# Fitting an antibody to a methionine-rich face of an SCP2 domain

How does an antibody get a specific grip on a surface made largely of methionine, alanine and other nonpolar residues? Such side chains reward burial but offer little direction, leaving backbone groups and scattered polar residues to set the register. That is the problem posed by this mostly helical site on an SCP2 sterol-binding domain-containing protein from Myxococcota.

Target: MSTPAEIFEKIAAKAAENPSEAHAVDAIFQFDITGDDGGTFVLNMKSDNGGNFLSREPNPNAVATITVDGADWSAMVAGELDPMQAFMGGKIKIDGDMTAAMKLPGLMKLAQ

Starting antibody Fv: VH: EVQLVESGGGLVQPGGSLRLSCAASGFTFSSYFMNWVRQAPGKGLEWVSYISDSGGVTYYADSVKGRFTISRDNAKNSLYLQMNSLRAEDTAVYYCARLYSKYRGGPSFDHWGQGTLVTVSS VL: DIQLTQSPSSLSASVGDRVTITCQASQDINKYLNWYQQKPGKAPKLLIYDATSLQTGVPSRFSGSGSGTDFTFTISSLQPEDIATYYCQQSGLFPPWTFGGGTKVEIK

Here is the predicted structure of the unmutated complex.
């Protein structure tokens, strides 16, 4: 069973393999993962980012902060929980620029 | 003033192809997600596809997935919809729509073009 | 997919009347519902977002209420220029986004 950290490391590895796909997203996202094996995960997918796609340090320049339980995050990435249902059910809390948050499906594909 | 002008509609036989265009002006096109929404004659509205501001993220309704391709050219302020393997049920007015989703809200289509009619008939 | 059921499909009212249109979602959609006005031969125009919030430039006689599965759109005093078809639309953060079947409003 993939932990939150393993999922984000996979996203970062996929982004490093195909930087143009990551740069198409062109935003910094902070994930505050709650529950066991949670923590802060920051994905820097800005088009000017040269190669460090994942950080554990909170980033005030993130365009959106996504708060979600680790089990729900893992289930969404695995295709077991519909992200729209999770959002409408209040399982995903988003603070910041909602337009940038609409890029999240593309990020989840990188983990798959 | 925000303007969206669709073009490229017309009559096409089943199995044919057609390419729609949407010319944008009056706003920073490259900063907005763009959408196609269609309306069959006498029917309601159906969301078809969206494309992110940079063009790197796309999404399609199940009814058109694999047949339609959305694209954009930010240097030309233009949105496109390539429609292949057209069917009678694709007959509709196709609208270009700008997506707005600032702050905490769900997305909404805050500006629409006047639409272009696509008729698929043998 | 989320289905939206609008009622009624059409109505006729006099100038000055209070008009009420309902939209019912097949599942809980929180506040993520928009209302659009479409005049004959024209594109839709956004009136209300997030169930209750009035879009800039929209007259205050238009309002929305509700959350969860049951939503209401109200015109407090119908005007001649309000002849149109009105659509609800569910707007979660992720597609697919769906529309109600529409309510045609006429002046008698």
């Amino acid at each position: 069973m993939s932990t939150p950290a393993e999922i984000f490391e996979k996203i970062a590895a996929k982004a490093a393999e195909n930087p143009s796909e990551a740069h198409a997203v062109d935003a910094i996202f902070q994930f505050d993962i709650t529950g066991d094996d949670g923590g802060t995960f920051v994905l820097n997918m800005k088009s000017d980012n040269g190669g460090n796609f994942l950080s554990r340090e909170p980033n005030p320049n993130a365009v959106a902060t996504i708060t979600v339980d680790g089990a729900d995050w893992s289930a969404m990435v695995a295709g077991e929980l519909d992200p729209m249902q999770a959002f409408m059910g209040g399982k995903i809390k988003i603070d910041g620029d909602m337009t940038a948050a609409m890029k999240l499906p593309g990020l989840m594909k990188l983990a798959q | 003033e925000v303007q969206l002008v669709e073009s490229g509609g017309g009559l096409v036989q089943p199995g044919g192809s057609l390419r729609l265009s949407c010319a944008a002006s009056g706003f920073t096109f490259s900063s907005y997600f763009m959408n196609w929404v269609r309306q069959a004659p006498g029917k309601g509205l159906e969301w078809v596809s969206y494309i992110s501001d940079s063009g790197g993220v796309t999404y399609y309704a199940d009814s058109v997935k694999g047949r339609f391709t959305i694209s954009r050219d930010n240097a030309k302020n233009s949105l496109y919809l390539q429609m292949n393997s057209l069917r009678a049920e694709d007959t509709a007015v196709y609208y270009c729509a700008r997506l707005y989703s600032k702050y905490r809200g769900g997305p909404s289509f805050d500006h629409w073009g006047q639409g272009t009619l696509v008729t698929v008939s043998s | 997919d989320i289905q939206l059921t609008q009622s009624p499909s059409s109505l006729s009212a006099s100038v000055g009347d209070r008009v009420t249109i309902t939209c019912q979602a097949s599942q809980d959609i929180n506040k993520y519902l928009n209302w659009y006005q479409q005049k004959p031969g024209k594109a839709p125009k956004l009136l209300i977002y997030d169930a209750t919030s009035l879009q800039t430039g929209v007259p205050s006689r238009f309002s929305g209420s509700g959350s969860g599965t049951d939503f209401t759109f109200t015109i407090s005093s119908l005007q001649p220029e309000d002849i149109a078809t009105y659509y609800c639309q569910q707007s979660g953060l992720f597609p697919p986004w769906t529309f109600g079947g529409g309510t045609k409003v006429e002046i008698k």

Every structure and every effect on binding described here is a computational prediction, with no measurement behind it. Antibody residues are marked HC (heavy chain) or LC (light chain) and numbered sequentially along each chain; unmarked residues belong to the target. Each variant is built on and compared with the template, the best design so far.

## LC CDR3 and the nonpolar patch

What does LC F94S do, at a ring that lies against P83, M84, L104 and P105? The variant ranks worse, and its placement on the target becomes uncertain. Serine is probably too small and polar to cover this greasy patch.

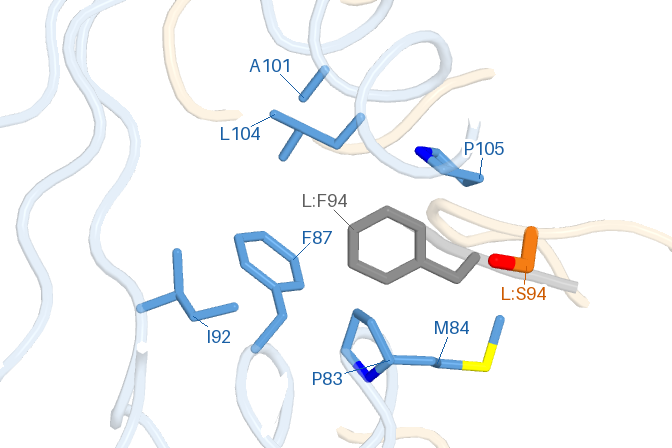
LC F94S near P83, M84, L104 and P105, with the old side chain gray, the new one orange and target residues blue. Each close-up shows one of several predicted models, with close polar atoms joined by dashes; the text follows the consensus of the predictions, so the two can differ.

How about LC G92K, at a glycine that only grazes F87 and M88? This is predicted to diminish binding, and no reliable docking emerges. A long, charged side chain may be hard to accommodate beside these nonpolar residues.

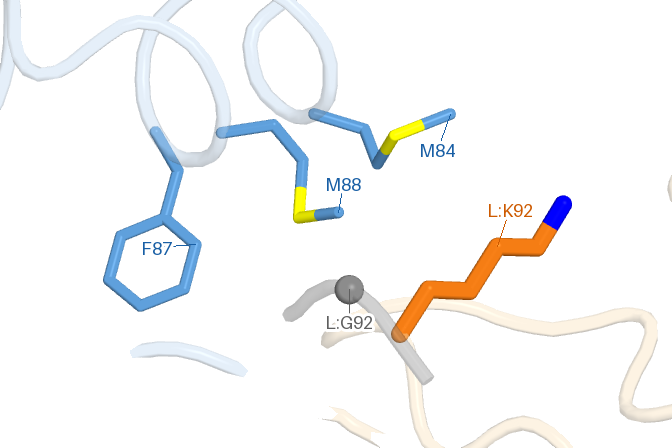
LC G92K beside M84, F87 and M88.

## Around M98 and M102

HC Y50 hydrogen-bonds to the M102 backbone, so what follows from HC Y50V? It comes out far ahead in the prediction and becomes the template. Valine rests against M102, HC Y59 takes over the backbone bond, and LC P95 also reaches M102, while LC I2 loses M84. The smaller side chain seems to let its neighbours close around the methionine.

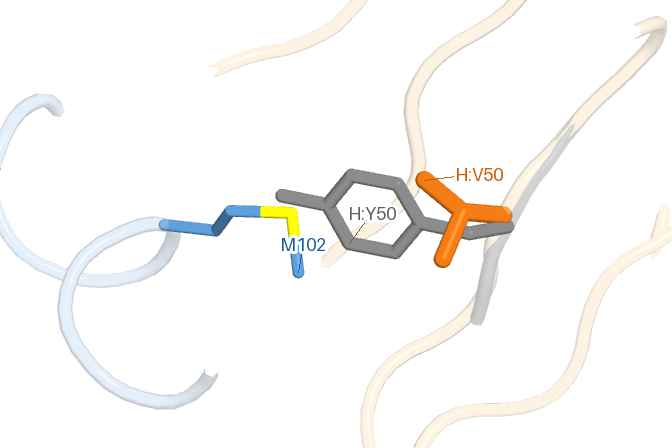
HC Y50V at M102, with the old binder laid onto the new pose.

What happens with HC G106S/LC Y32T, where the glycine skims M98 and the tyrosine leans on F87 and M88? The pair underperforms in silico. Both new residues make only marginal contact. HC S101 gains hydrogen bonds to D97 and the T99 backbone, but HC Y103 and HC R104 let go of D95. Losing aromatic cover or the hold on D95 could explain the result, though the mutations cannot be judged separately.

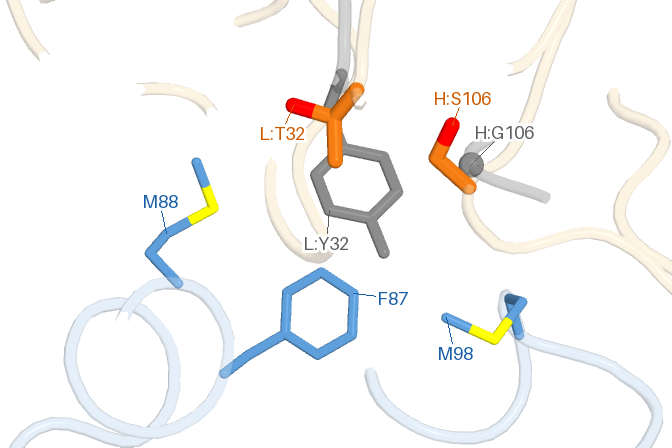
HC G106S/LC Y32T with F87, M88 and M98.

## HC CDR1 and CDR2

HC F33 touches T99, M102 and K103, and HC Y59 both contacts M102 and bonds to its backbone. How does HC F33Y/Y59L fare? It ranks far worse, with no trustworthy binding geometry. Leucine cannot supply the tyrosine's hydrogen bond, but the added hydroxyl at HC 33 might also crowd the helix.

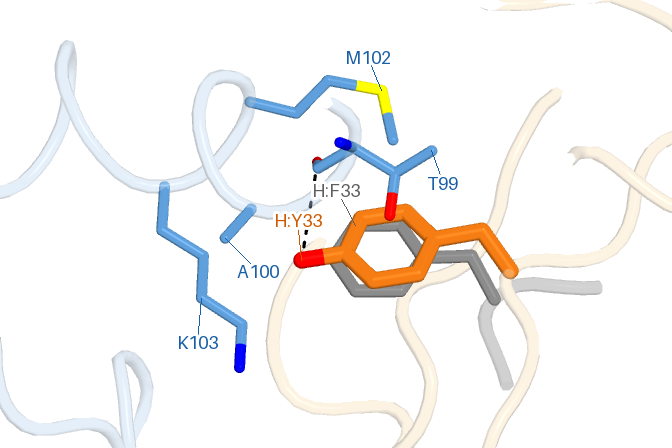
HC F33Y with T99, A100, M102 and K103.

And HC S54D/Y59T, which changes a serine resting on D26 along with that same tyrosine at M102? It is predicted to be strongly deleterious, and the complex is again poorly defined. Aspartate may repel D26, and threonine is probably too short to reach the M102 backbone. Both variants that replace HC Y59 fall far behind, but neither isolates it.

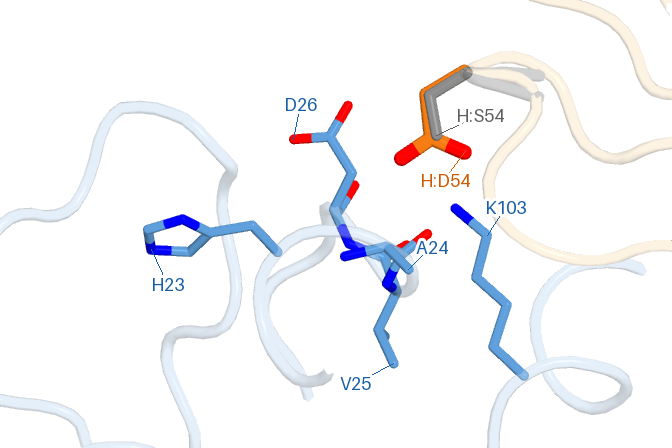
HC S54D near D26 and K103, with the variant laid onto the earlier design's pose.

HC V57 brushes A24, V25, M102 and K103. What does HC V57W make of that spot? The variant underperforms by a wide margin in silico and finds no convincing orientation. The indole likely needs more room than this gap offers.

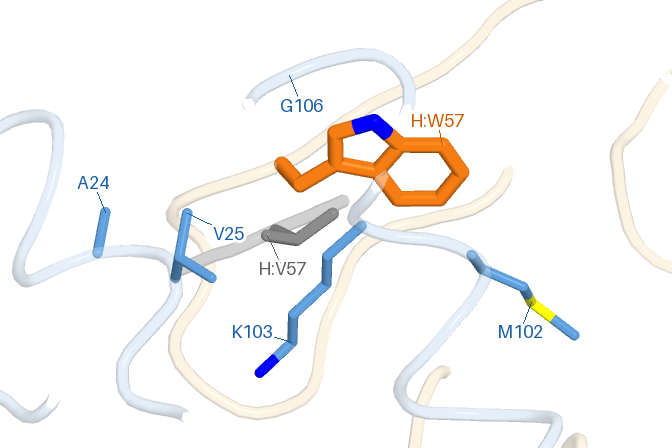
HC V57W among A24, V25, M102, K103 and G106.

What about HC F33H, at the ring that meets T99, M102 and K103? It is predicted to boost binding greatly and is carried forward. Histidine keeps contact with T99 and M102 and hydrogen-bonds to both the side chain and backbone of T99. HC V57 now settles on M102 and LC F94 on A101, although LC P95 and LC W97 leave M102 and HC Y103 loses its bond to D95. A compact ring with polar nitrogens plausibly suits a threonine better than a plain phenyl does.

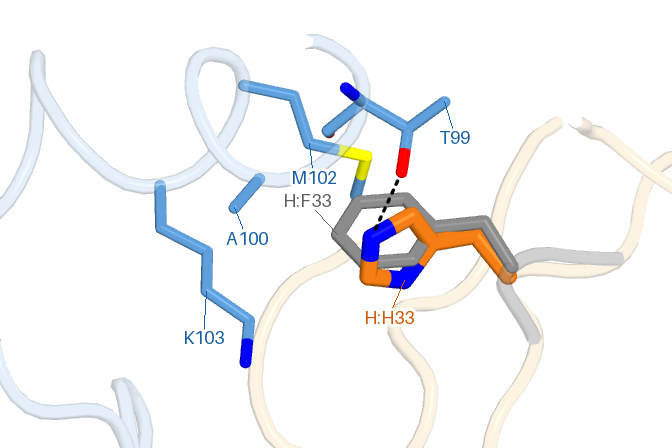
HC F33H with T99, A100, M102 and K103.

HC G56 passes lightly by A24, so what is the effect of HC G56V? It comes out far behind in the prediction. Valine does contact A24, but HC S54 loses D26. A branched residue may distort a turn that relies on glycine's flexibility.

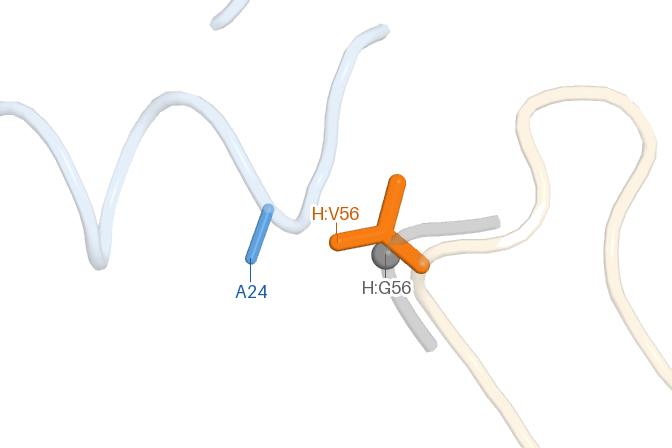
HC G56V next to A24.

## The CDR3 loops

LC L93 nestles among F87, I94, M98 and A101. How does LC L93F compare? It ranks far worse. Phenylalanine touches the same residues, so the contacts do not explain the drop; a rigid ring may simply fit the hollow less well.

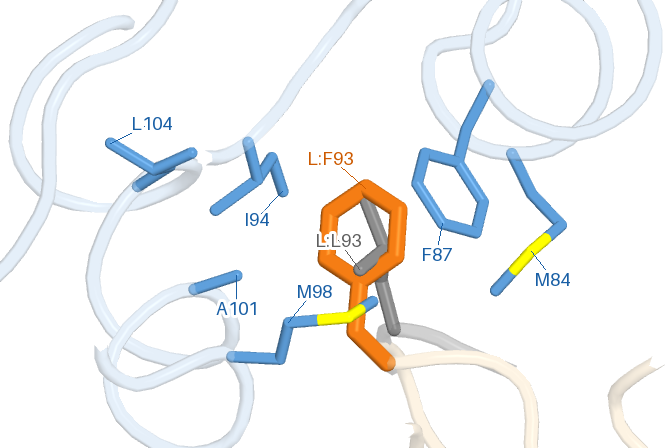
LC L93F among F87, I94, M98 and A101.

What if that leucine changes together with a proline that lies on M98, in HC P107I/LC L93I? This variant outperforms the template in silico and replaces it. HC I107 has no consistent target contact, LC I93 keeps only F87 and A101, and LC F94 loses M102, while HC Y103 regains its hydrogen bond to D95. The loops may sit more comfortably, but neither mutation can be credited alone.

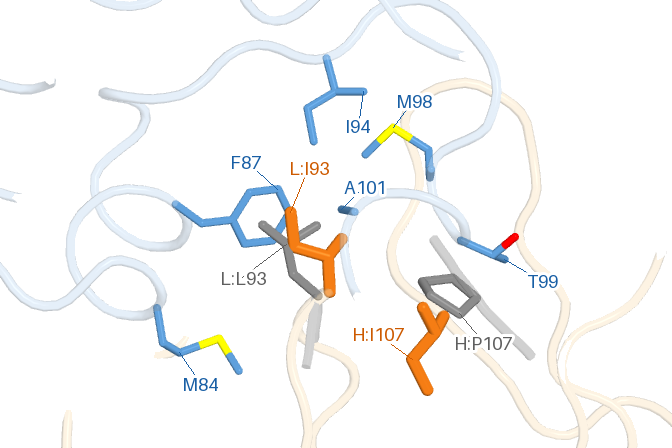
HC P107I/LC L93I near F87, I94, M98, T99 and A101.

With isoleucine now against F87 and A101, what does LC I93F do? It is predicted to diminish binding sharply. The ring adds I94 and M98, and LC F94 recovers M102, but the bond from HC Y103 to D95 disappears. Phenylalanine has now trailed both leucine and isoleucine here, suggesting that shape matters more than the number of neighbours touched.

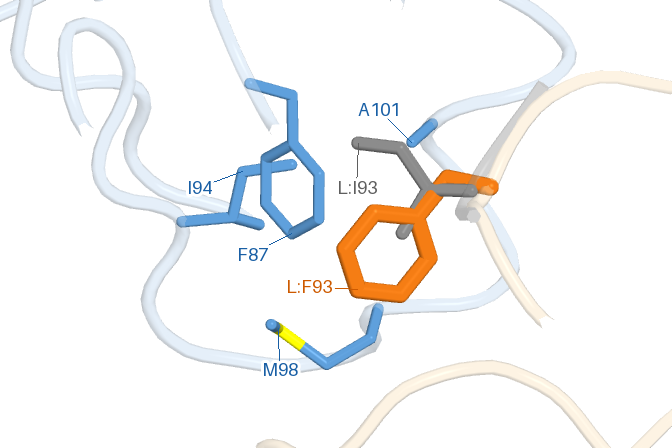
LC I93F among F87, I94, M98 and A101.

LC F94 now spans P83, M84, A101 and P105. Where does LC F94Q land? It comes out behind in the prediction. Glutamine retains only P105, although HC I107 picks up T99 and LC I93 picks up M98. Together with the serine result, this points to a need for a broad nonpolar side chain.

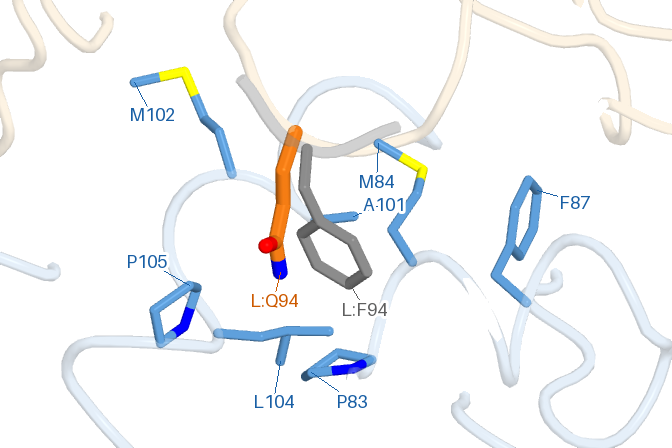
LC F94Q with P83, M84, A101 and P105.

What comes of LC G92I, at the glycine lying just off M84, F87 and M88? The mutation is predicted to be highly deleterious. Isoleucine contacts M84 and M88, and nearby residues gain contacts with F87, G96 and M98. However, LC I29 slips off M88, LC N30 loses its hydrogen bond to the M88 backbone, and HC S54 loses its bond to D26. Since lysine also ranked worse, bulk here probably disturbs how the antibody sits.

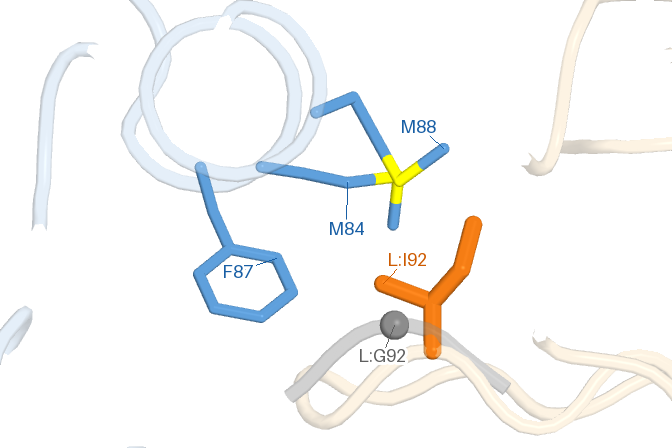
LC G92I beside M84, F87 and M88.

## HC contacts with M98 and T99

HC H33 bonds to T99 and touches M102, while HC S101 rests on M98. How does HC H33Q/S101F perform? It ranks far worse, and the prediction cannot place it with confidence. Flexible glutamine may miss histidine's bonding geometry, or phenylalanine may crowd M98; the pair leaves this open.

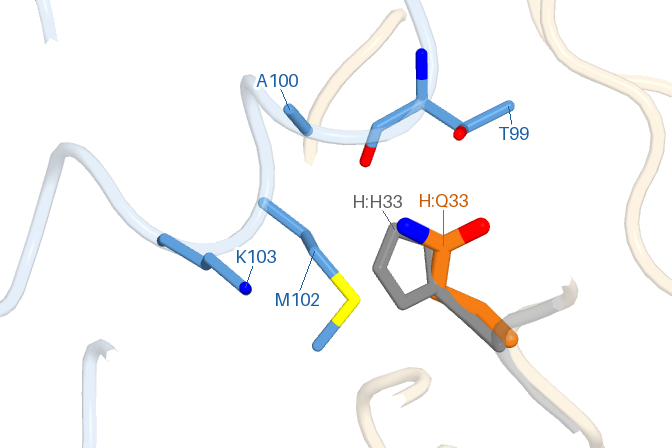
HC H33Q near T99, A100, M102 and K103, with the variant laid onto the earlier design's pose.

## What this surface asks of a binder

The best design carries HC F33H/Y50V/P107I and LC L93I. It ranks far better than the start, and its interface is predicted with confidence.

Best design: VH: EVQLVESGGGLVQPGGSLRLSCAASGFTFSSYHMNWVRQAPGKGLEWVSVISDSGGVTYYADSVKGRFTISRDNAKNSLYLQMNSLRAEDTAVYYCARLYSKYRGGISFDHWGQGTLVTVSS VL: DIQLTQSPSSLSASVGDRVTITCQASQDINKYLNWYQQKPGKAPKLLIYDATSLQTGVPSRFSGSGSGTDFTFTISSLQPEDIATYYCQQSGIFPPWTFGGGTKVEIK

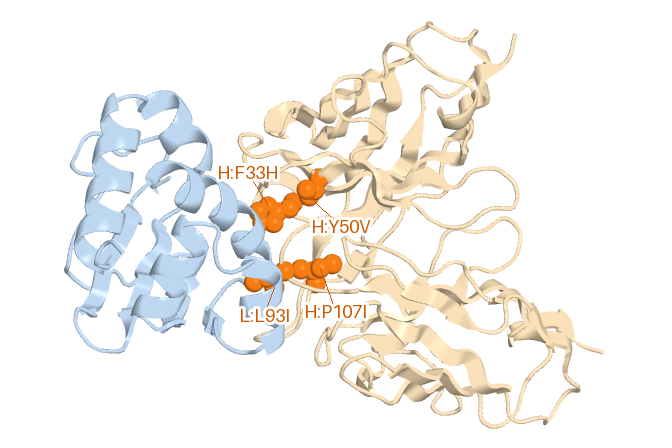
The whole final complex, with the target pale blue, the binder pale orange and side chains that differ from the start as orange spheres.

The predictions favor a close fit around T99 and M102: histidine at HC 33 to bond with the threonine, small aliphatic residues at HC 50 and HC 57, and HC Y59 reaching the M102 backbone. On the nonpolar patch, they favor phenylalanine at LC 94 and a branched aliphatic residue at LC 93, with LC I29, LC N30 and LC Y32 covering the region of F87 and M88.

Polar contacts complete the modelled interface: HC D53 with K103, HC S54 with D26, and HC Y103 and HC R104 with D95. These seem worth preserving, though none was changed on its own.

The predictions argue against replacing the glycines at HC 56 and LC 92 with bulky residues, putting tryptophan at HC 57 or phenylalanine at LC 93, and making LC 94 polar. On this surface, added nonpolar contact often comes with the loss of an interaction elsewhere.